Student: The target is a type II toxin-antitoxin system HicA family toxin from Methanomicrobiales: MKFPHDVPQRKVLKAPGALRFEVVRRANHIALVRNNPGGTTTPLTMPNHPKLKGPTLRSICTQAGIPREEFLRVYEQS

The starting minibinder is: SEAKIVAEFKKKAEALKKEMKKAKKANRGDKDKIDDIEEEILDKLQADFKKAQKKAGKSHEAIEDINGDAQDEIDADD

Co-folded model of the target and the binder:
């Protein structure tokens, strides 16, 4: 399955949010962090744009460890 | 040193931003090719970002800011 084009920011944030990523900074970019079991953290950064492109969505999934299909499922339900 | 790690990552991120800008100009009108190049450049950026964070031994705000700025510019429309 392909990533969608020009996805609104609020929809892009749904899958990371479901995986317990929390926004910690909003500036020129959005920084998120997930606190993992065992005390480690996983960082995620993304553009602070109203809409995000497919390549960027793919990169977000790679950073967050989100399977493509899980991201797309959450996106389609929103 | 942490300052050296940040400077090296910034240099790599700047090079990738320039590469993306050049590719967008060279391939104007060919969205599929631009998307392919964006994916490749974002993969390189993430690899460099992960290396920089590993060398720093922790999440580092300056490294995150450099990564986010590059994502912003790569995702931006021309």
């Amino acid at each position: 399955m392909k990533f969608p084009h020009d996805v609104p920011q609020r929809k892009v944030l749904k899958a990371p949010g479901a995986l317990r990523f929390e926004v910690v900074r909003r500036a020129n970019h959005i920084a998120l962090v997930r606190n993992n079991p065992g005390g480690t953290t996983t960082p995620l950064t993304m553009p602070n744009h109203p809409k995000l492109k497919g390549p960027t969505l793919r990169s977000i999934c790679t950073q967050a460890g989100i399977p493509r299909e899980e991201f797309l499922r959450v996106y389609e339900q929103s | 040193s942490e300052a050296k790690i940040v400077a090296e990552f910034k240099k790599k991120a700047e090079a990738l931003k320039k590469e993306m800008k050049k590719a967008k100009k060279a391939n104007r009108g060919d969205k599929d090719k631009i998307d392919d190049i964006e994916e490749e450049i974002l993969d390189k950026l993430q690899a460099d970002f992960k290396k920089a964070q590993k060398k720093a031994g922790k999440s580092h705000e300056a490294i995150e800011d450099i990564n986010g700025d590059a994502q912003d510019e790569i995702d931006a429309d021309d």

Tutor: All structures and binding changes here are computed predictions, not measurements.

Student: The first mutant has Q46A and A76S. The binder's Q46 rests against target Q63, and its A76 backbone hydrogen-bonds to target K53. Plainly, does the pair help or harm?

Tutor: Neither, really, in the prediction, so the parent sequence stays. A46 only grazes the target and S76 makes no lasting contact. New contacts, including binder E39's salt bridge to target R58, may compensate.

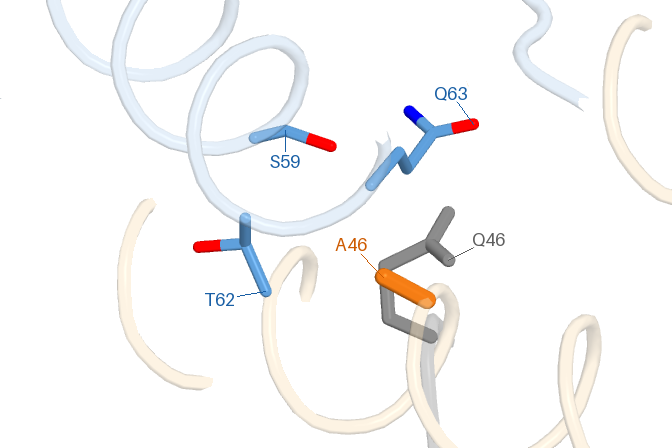
Q46A beside target S59, T62 and Q63, with the old side chain gray, the new one orange and target residues blue. Throughout, dashed lines are the polar contacts of just the one model drawn; the text follows the consensus of the predictions, so the two can differ.

Student: Binder K24 lies near the like-charged target K53, while D75 hydrogen-bonds to target H49, K53 and T56. True or false: with K24H and D75L, binding falls below the parent's.

Tutor: True, predicted binding is far weaker. The mutant finds no reliable placement, so contacts cannot show which replacement is responsible.

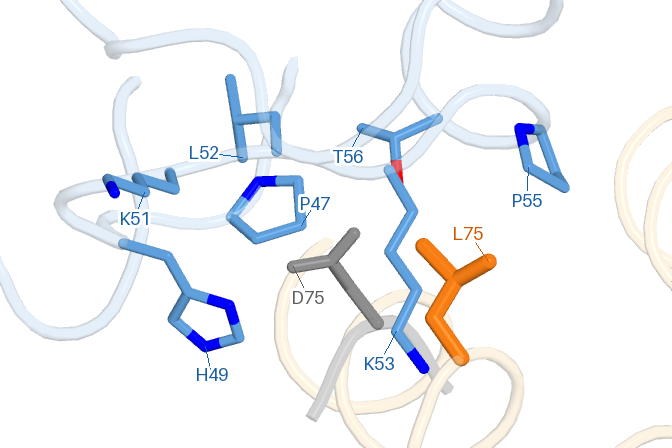
D75L among target P47, H49, K53 and T56.

Student: Binder G68 grazes target H29 and T45, and D72 hydrogen-bonds to target N48 and H49. Should G68I with D72I be avoided?

Tutor: Yes, modelled binding drops sharply, with no dependable pose. Branched side chains may crowd this stretch of helix 3 against the target.

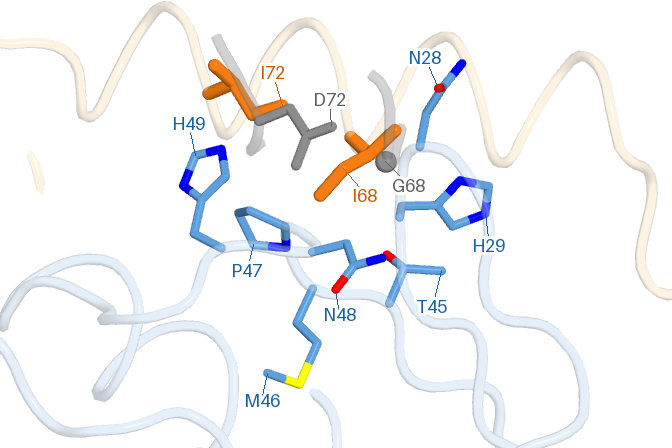
G68I and D72I near target H29, T45, N48 and H49.

Student: Binder D35 touches target P55, and Q46 touches target Q63. Should I expect D35E with Q46D to boost binding?

Tutor: Yes, a boost is predicted, and this becomes the parent sequence. E35 stays on P55, while D46 hydrogen-bonds to target S59 and lies against T62. That bond may explain the gain, though neither replacement is isolated.

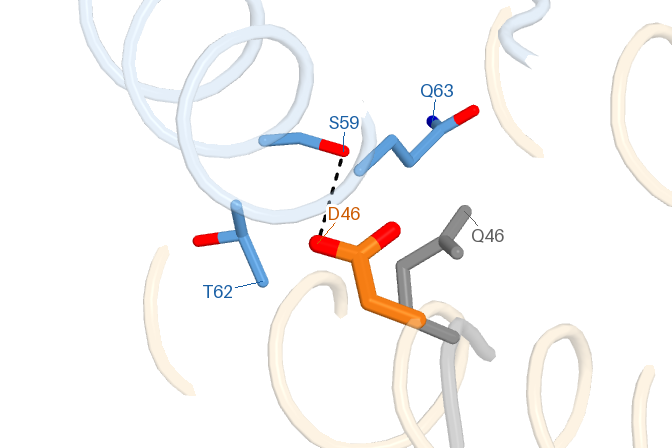
Q46D beside target S59, T62 and Q63.

Student: Binder E64 pairs with target R25 and touches T45; binder D72 hydrogen-bonds to target H49. Which binds more tightly, the E64M, D72N mutant or the parent?

Tutor: The mutant, by prediction, so both replacements carry forward. M64 spreads over target A31, V33, P43 and T45, while N72 bonds to the target's N28 backbone and touches P47. Methionine probably suits that largely nonpolar strand surface, even at the cost of a salt bridge.

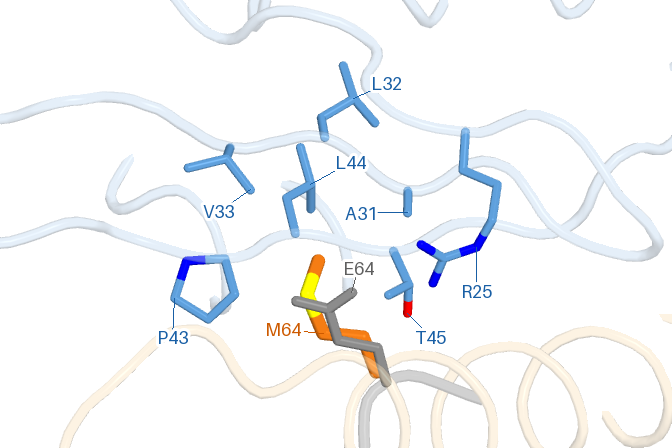
E64M with target R25, A31, V33, P43 and T45.

Student: Binder D43 forms a salt bridge with target R58, and Q53 leans on target P43. Do D43L and Q53D help or harm?

Tutor: They harm predicted binding. L43 has no stable partner, while D53 still meets P43. Losing the bridge or putting a charge against proline could be the cost.

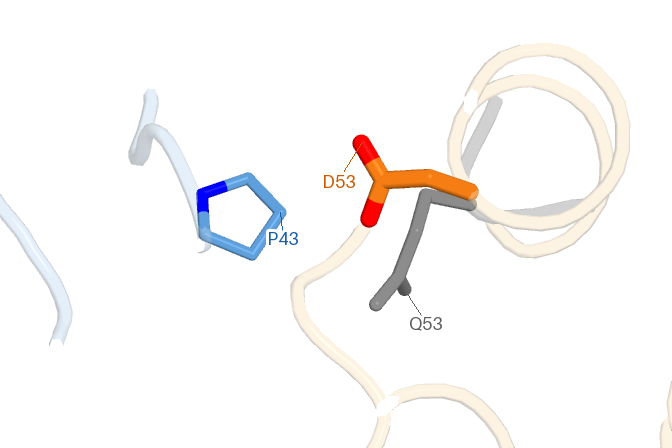
Q53D next to target P43.

Student: Binder E35 touches target P55, and D46 bonds to target S59. True or false: with E35Y and D46S, the binder no longer matches its parent.

Tutor: True, it is expected to bind less well. Y35 adds target K2, H5 and G54, and S46 bonds to target S59 and Q63. These added contacts don't explain the decline.

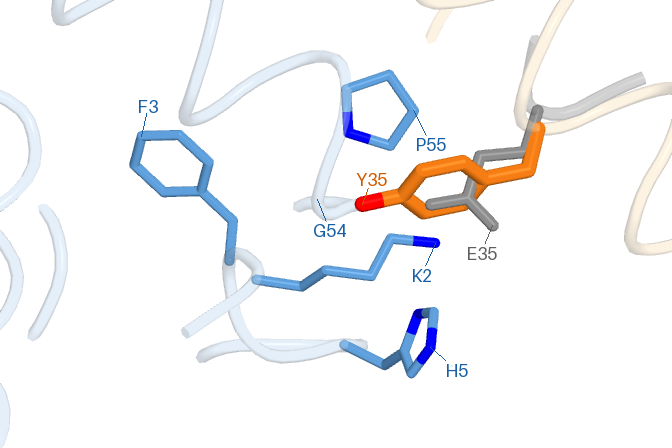
E35Y near target K2, H5, G54 and P55.

Student: Binder H60 has no regular contact, while D75 hydrogen-bonds to target H49, K53 and T56. Should H60L with D75L be avoided?

Tutor: No, it boosts computed binding and becomes the parent sequence. L60 reaches target P43. L75 lies against target P47, K53 and T56, keeping a backbone bond to K53. Nonpolar contact plausibly outweighs the lost hydrogen bonds. D75L fares badly alongside K24H in the starting sequence, so its companion replacement or background seems to matter.

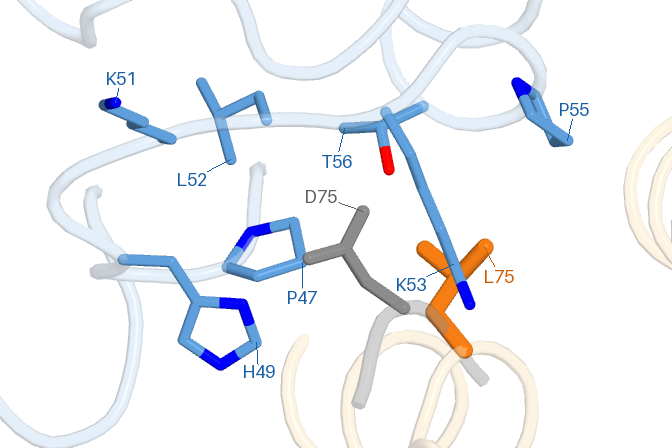
D75L amid target P47, H49, K53 and T56.

Student: Binder E38 forms a salt bridge with target K53; D65 forms one with target R25 and bonds to H29. Should I expect a boost from E38H with D65F?

Tutor: No, expect a steep decline. H38 retains only target P55, and F65 merely brushes R25. Removing acidic partners from these basic residues is the likely cause.

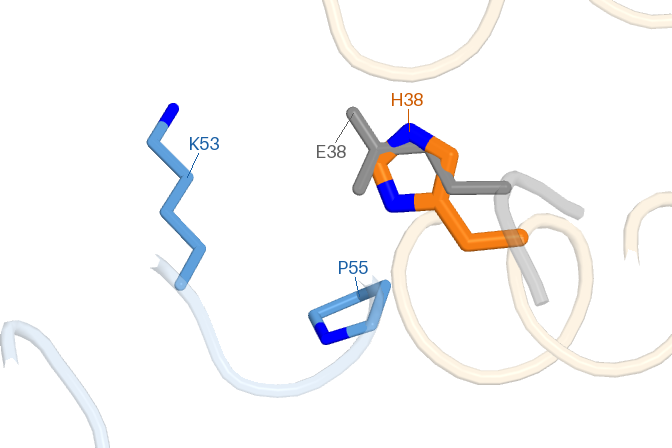
E38H beside target K53 and P55.

Student: Now compare D65T plus N72L with the parent, where D65 holds target R25 and H29, and N72 bonds to target N28. Which binds more tightly?

Tutor: The parent, by a wide predicted margin. The binder shifts, leaving T65 skimming target P43 and L72 against target H29, T45, M46 and P47. The lost polar links may be what keeps helix 3 in register.

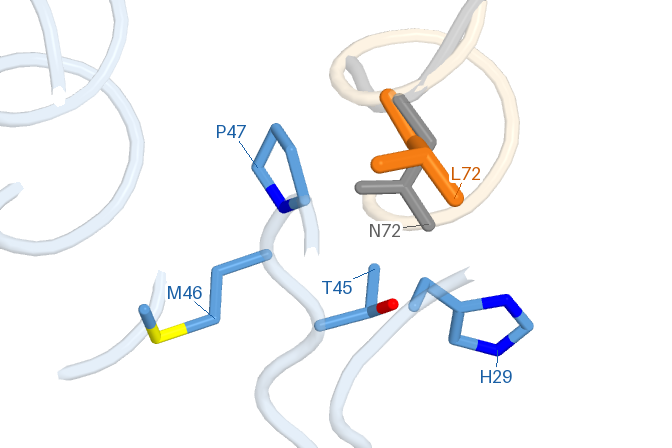
N72L near target H29, T45, M46 and P47, with the old binder laid onto the new pose.

Student: Binder D43 pairs with target R58, and K50 bonds to the target's T62 backbone. Tell me whether D43Y with K50Y helps or harms.

Tutor: Neither, as modelled, so the parent stays. Y43 lies against R58, and Y50 has no consistent contact. Binder E39 and D46 now pair with R58, perhaps covering the loss.

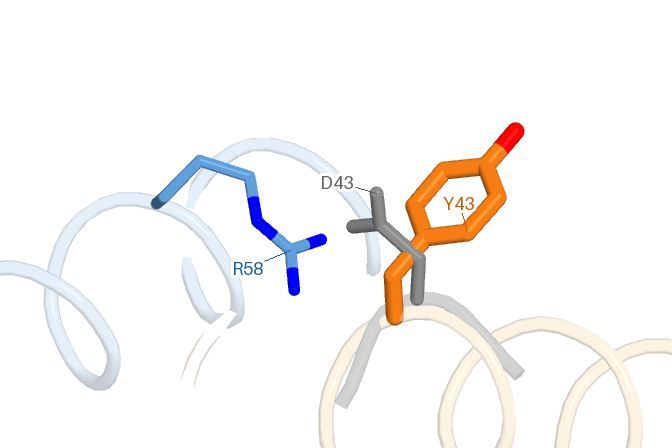
D43Y beside target R58.

Student: Binder E35 meets target P55, and D46 meets target S59 and T62. True or false: E35W with D46F binds less well than the parent.

Tutor: True, according to the prediction. W35 adds target K2, F3, H5 and G54, while F46 touches target T62 and Q63 without bonding to S59. Losing the aspartate, and binder K50's bond to T62, may outweigh the aromatic contacts.

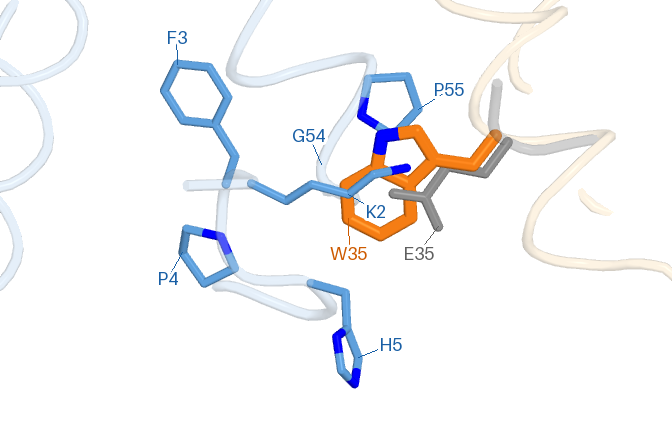
E35W with target K2, F3, H5, G54 and P55.

Student: Binder F49 rests on target P43, and Q71 hydrogen-bonds to the target's T45 side chain and T45 and M46 backbone. Should F49Q with Q71R be avoided?

Tutor: Yes, predicted binding falls heavily. Q49 hardly reaches P43. R71 keeps the T45 backbone bond and adds target S59, but loses the others. Glutamine's amide both donates and accepts hydrogen bonds, a role arginine probably cannot fill.

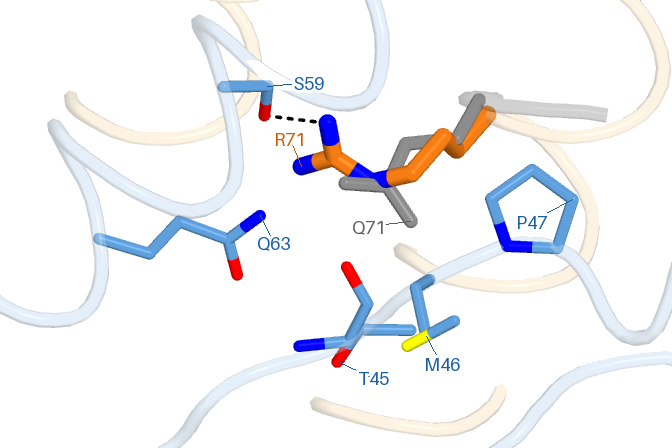
Q71R among target T45, M46, P47 and S59.

Student: Binder D46 bonds to target S59, and K50 to the target's T62 backbone. Should I expect D46S with K50L to boost binding?

Tutor: No, expect a decline. S46 keeps the S59 bond, while L50 moves onto target Q63 and gives up the T62 bond. Both D46S mutants fare worse, hinting that aspartate offers more than its hydrogen bond, perhaps charge near target R58.

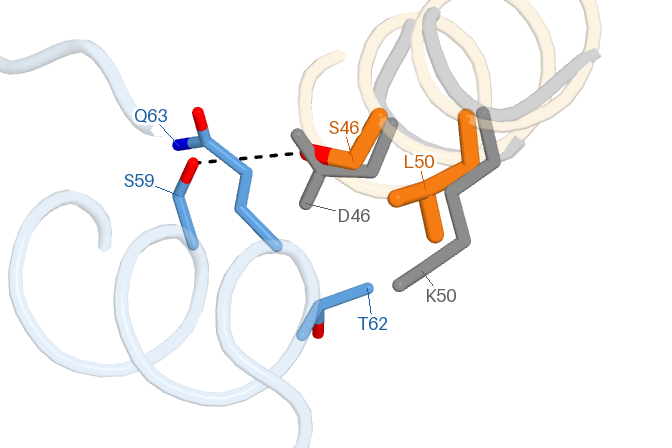
D46S and K50L beside target S59, T62 and Q63.

Student: Binder Q71 bonds to target T45 and M46, and A76 just brushes target K53. Which binds more tightly, the Q71F, A76S mutant or the parent?

Tutor: The parent, with a large predicted lead. F71 contacts target T45, M46, P47, T56 and S59 without hydrogen bonding, and S76 has no lasting contact. A76S also appears in a neutral mutant, so suspicion falls on the lost amide.

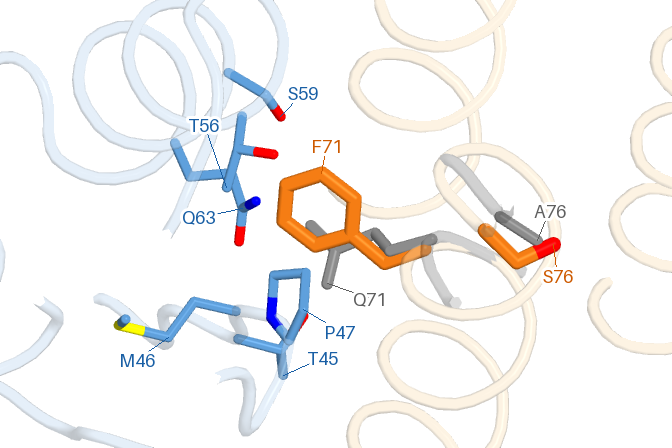
Q71F and A76S, with target T45, M46, P47, T56 and S59.

Student: Binder D65 engages target R25 and H29, and N72 bonds to the target's N28 backbone. Do D65Q and N72Y help or harm?

Tutor: They harm modelled binding severely. Q65 only skims R25 and H29, and Y72 rests on target N28 and H49 without the backbone bond. Neutral glutamine cannot form the salt bridge, and tyrosine may be too bulky here.

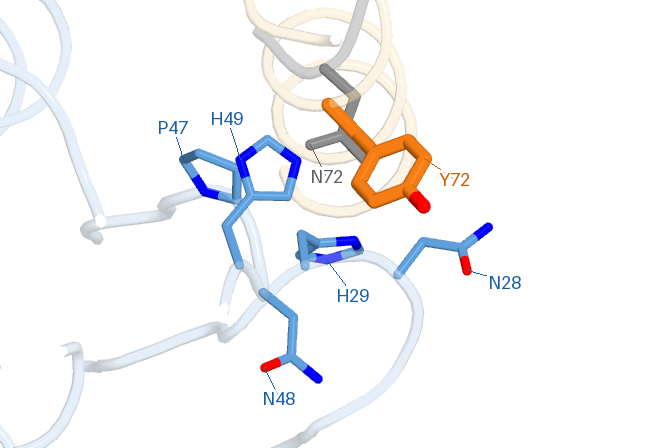
N72Y near target N28, H29, P47 and H49.

Student: Which design is best overall?

Tutor: The one carrying D35E, Q46D, H60L, E64M, D72N and D75L, predicted to bind far better than the start, with a confidently modelled interface: SEAKIVAEFKKKAEALKKEMKKAKKANRGDKDKIEDIEEEILDKLDADFKKAQKKAGKSLEAIMDINGDAQNEILADD

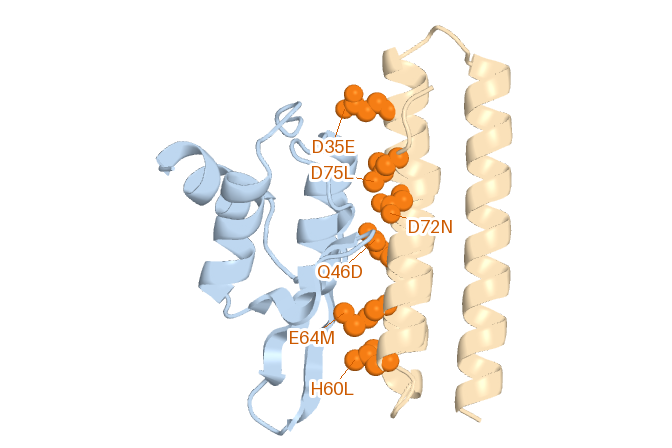
The final complex, with the target pale blue, the binder pale orange and the side chains that differ from the start as orange spheres.

Student: What does this target want from a binder?

Tutor: The predictions favor acidic side chains facing its basic ones: binder E38 and D77 at target K53, binder E61 and D65 at target R25, and an acid near target R58. They favor nonpolar binder F49, L60 and M64 on the strand surface around target P43, and binder L75 against target P47. Binder D46, Q71 and N72 supply hydrogen bonds, with the two amides reaching the target's backbone.

Replacements come in pairs, so individual blame is uncertain. Still, the predictions argue against aromatics at binder position 35, removing aspartate at 46 or 65, replacing glutamine at 71, and bulky hydrophobic side chains at 72.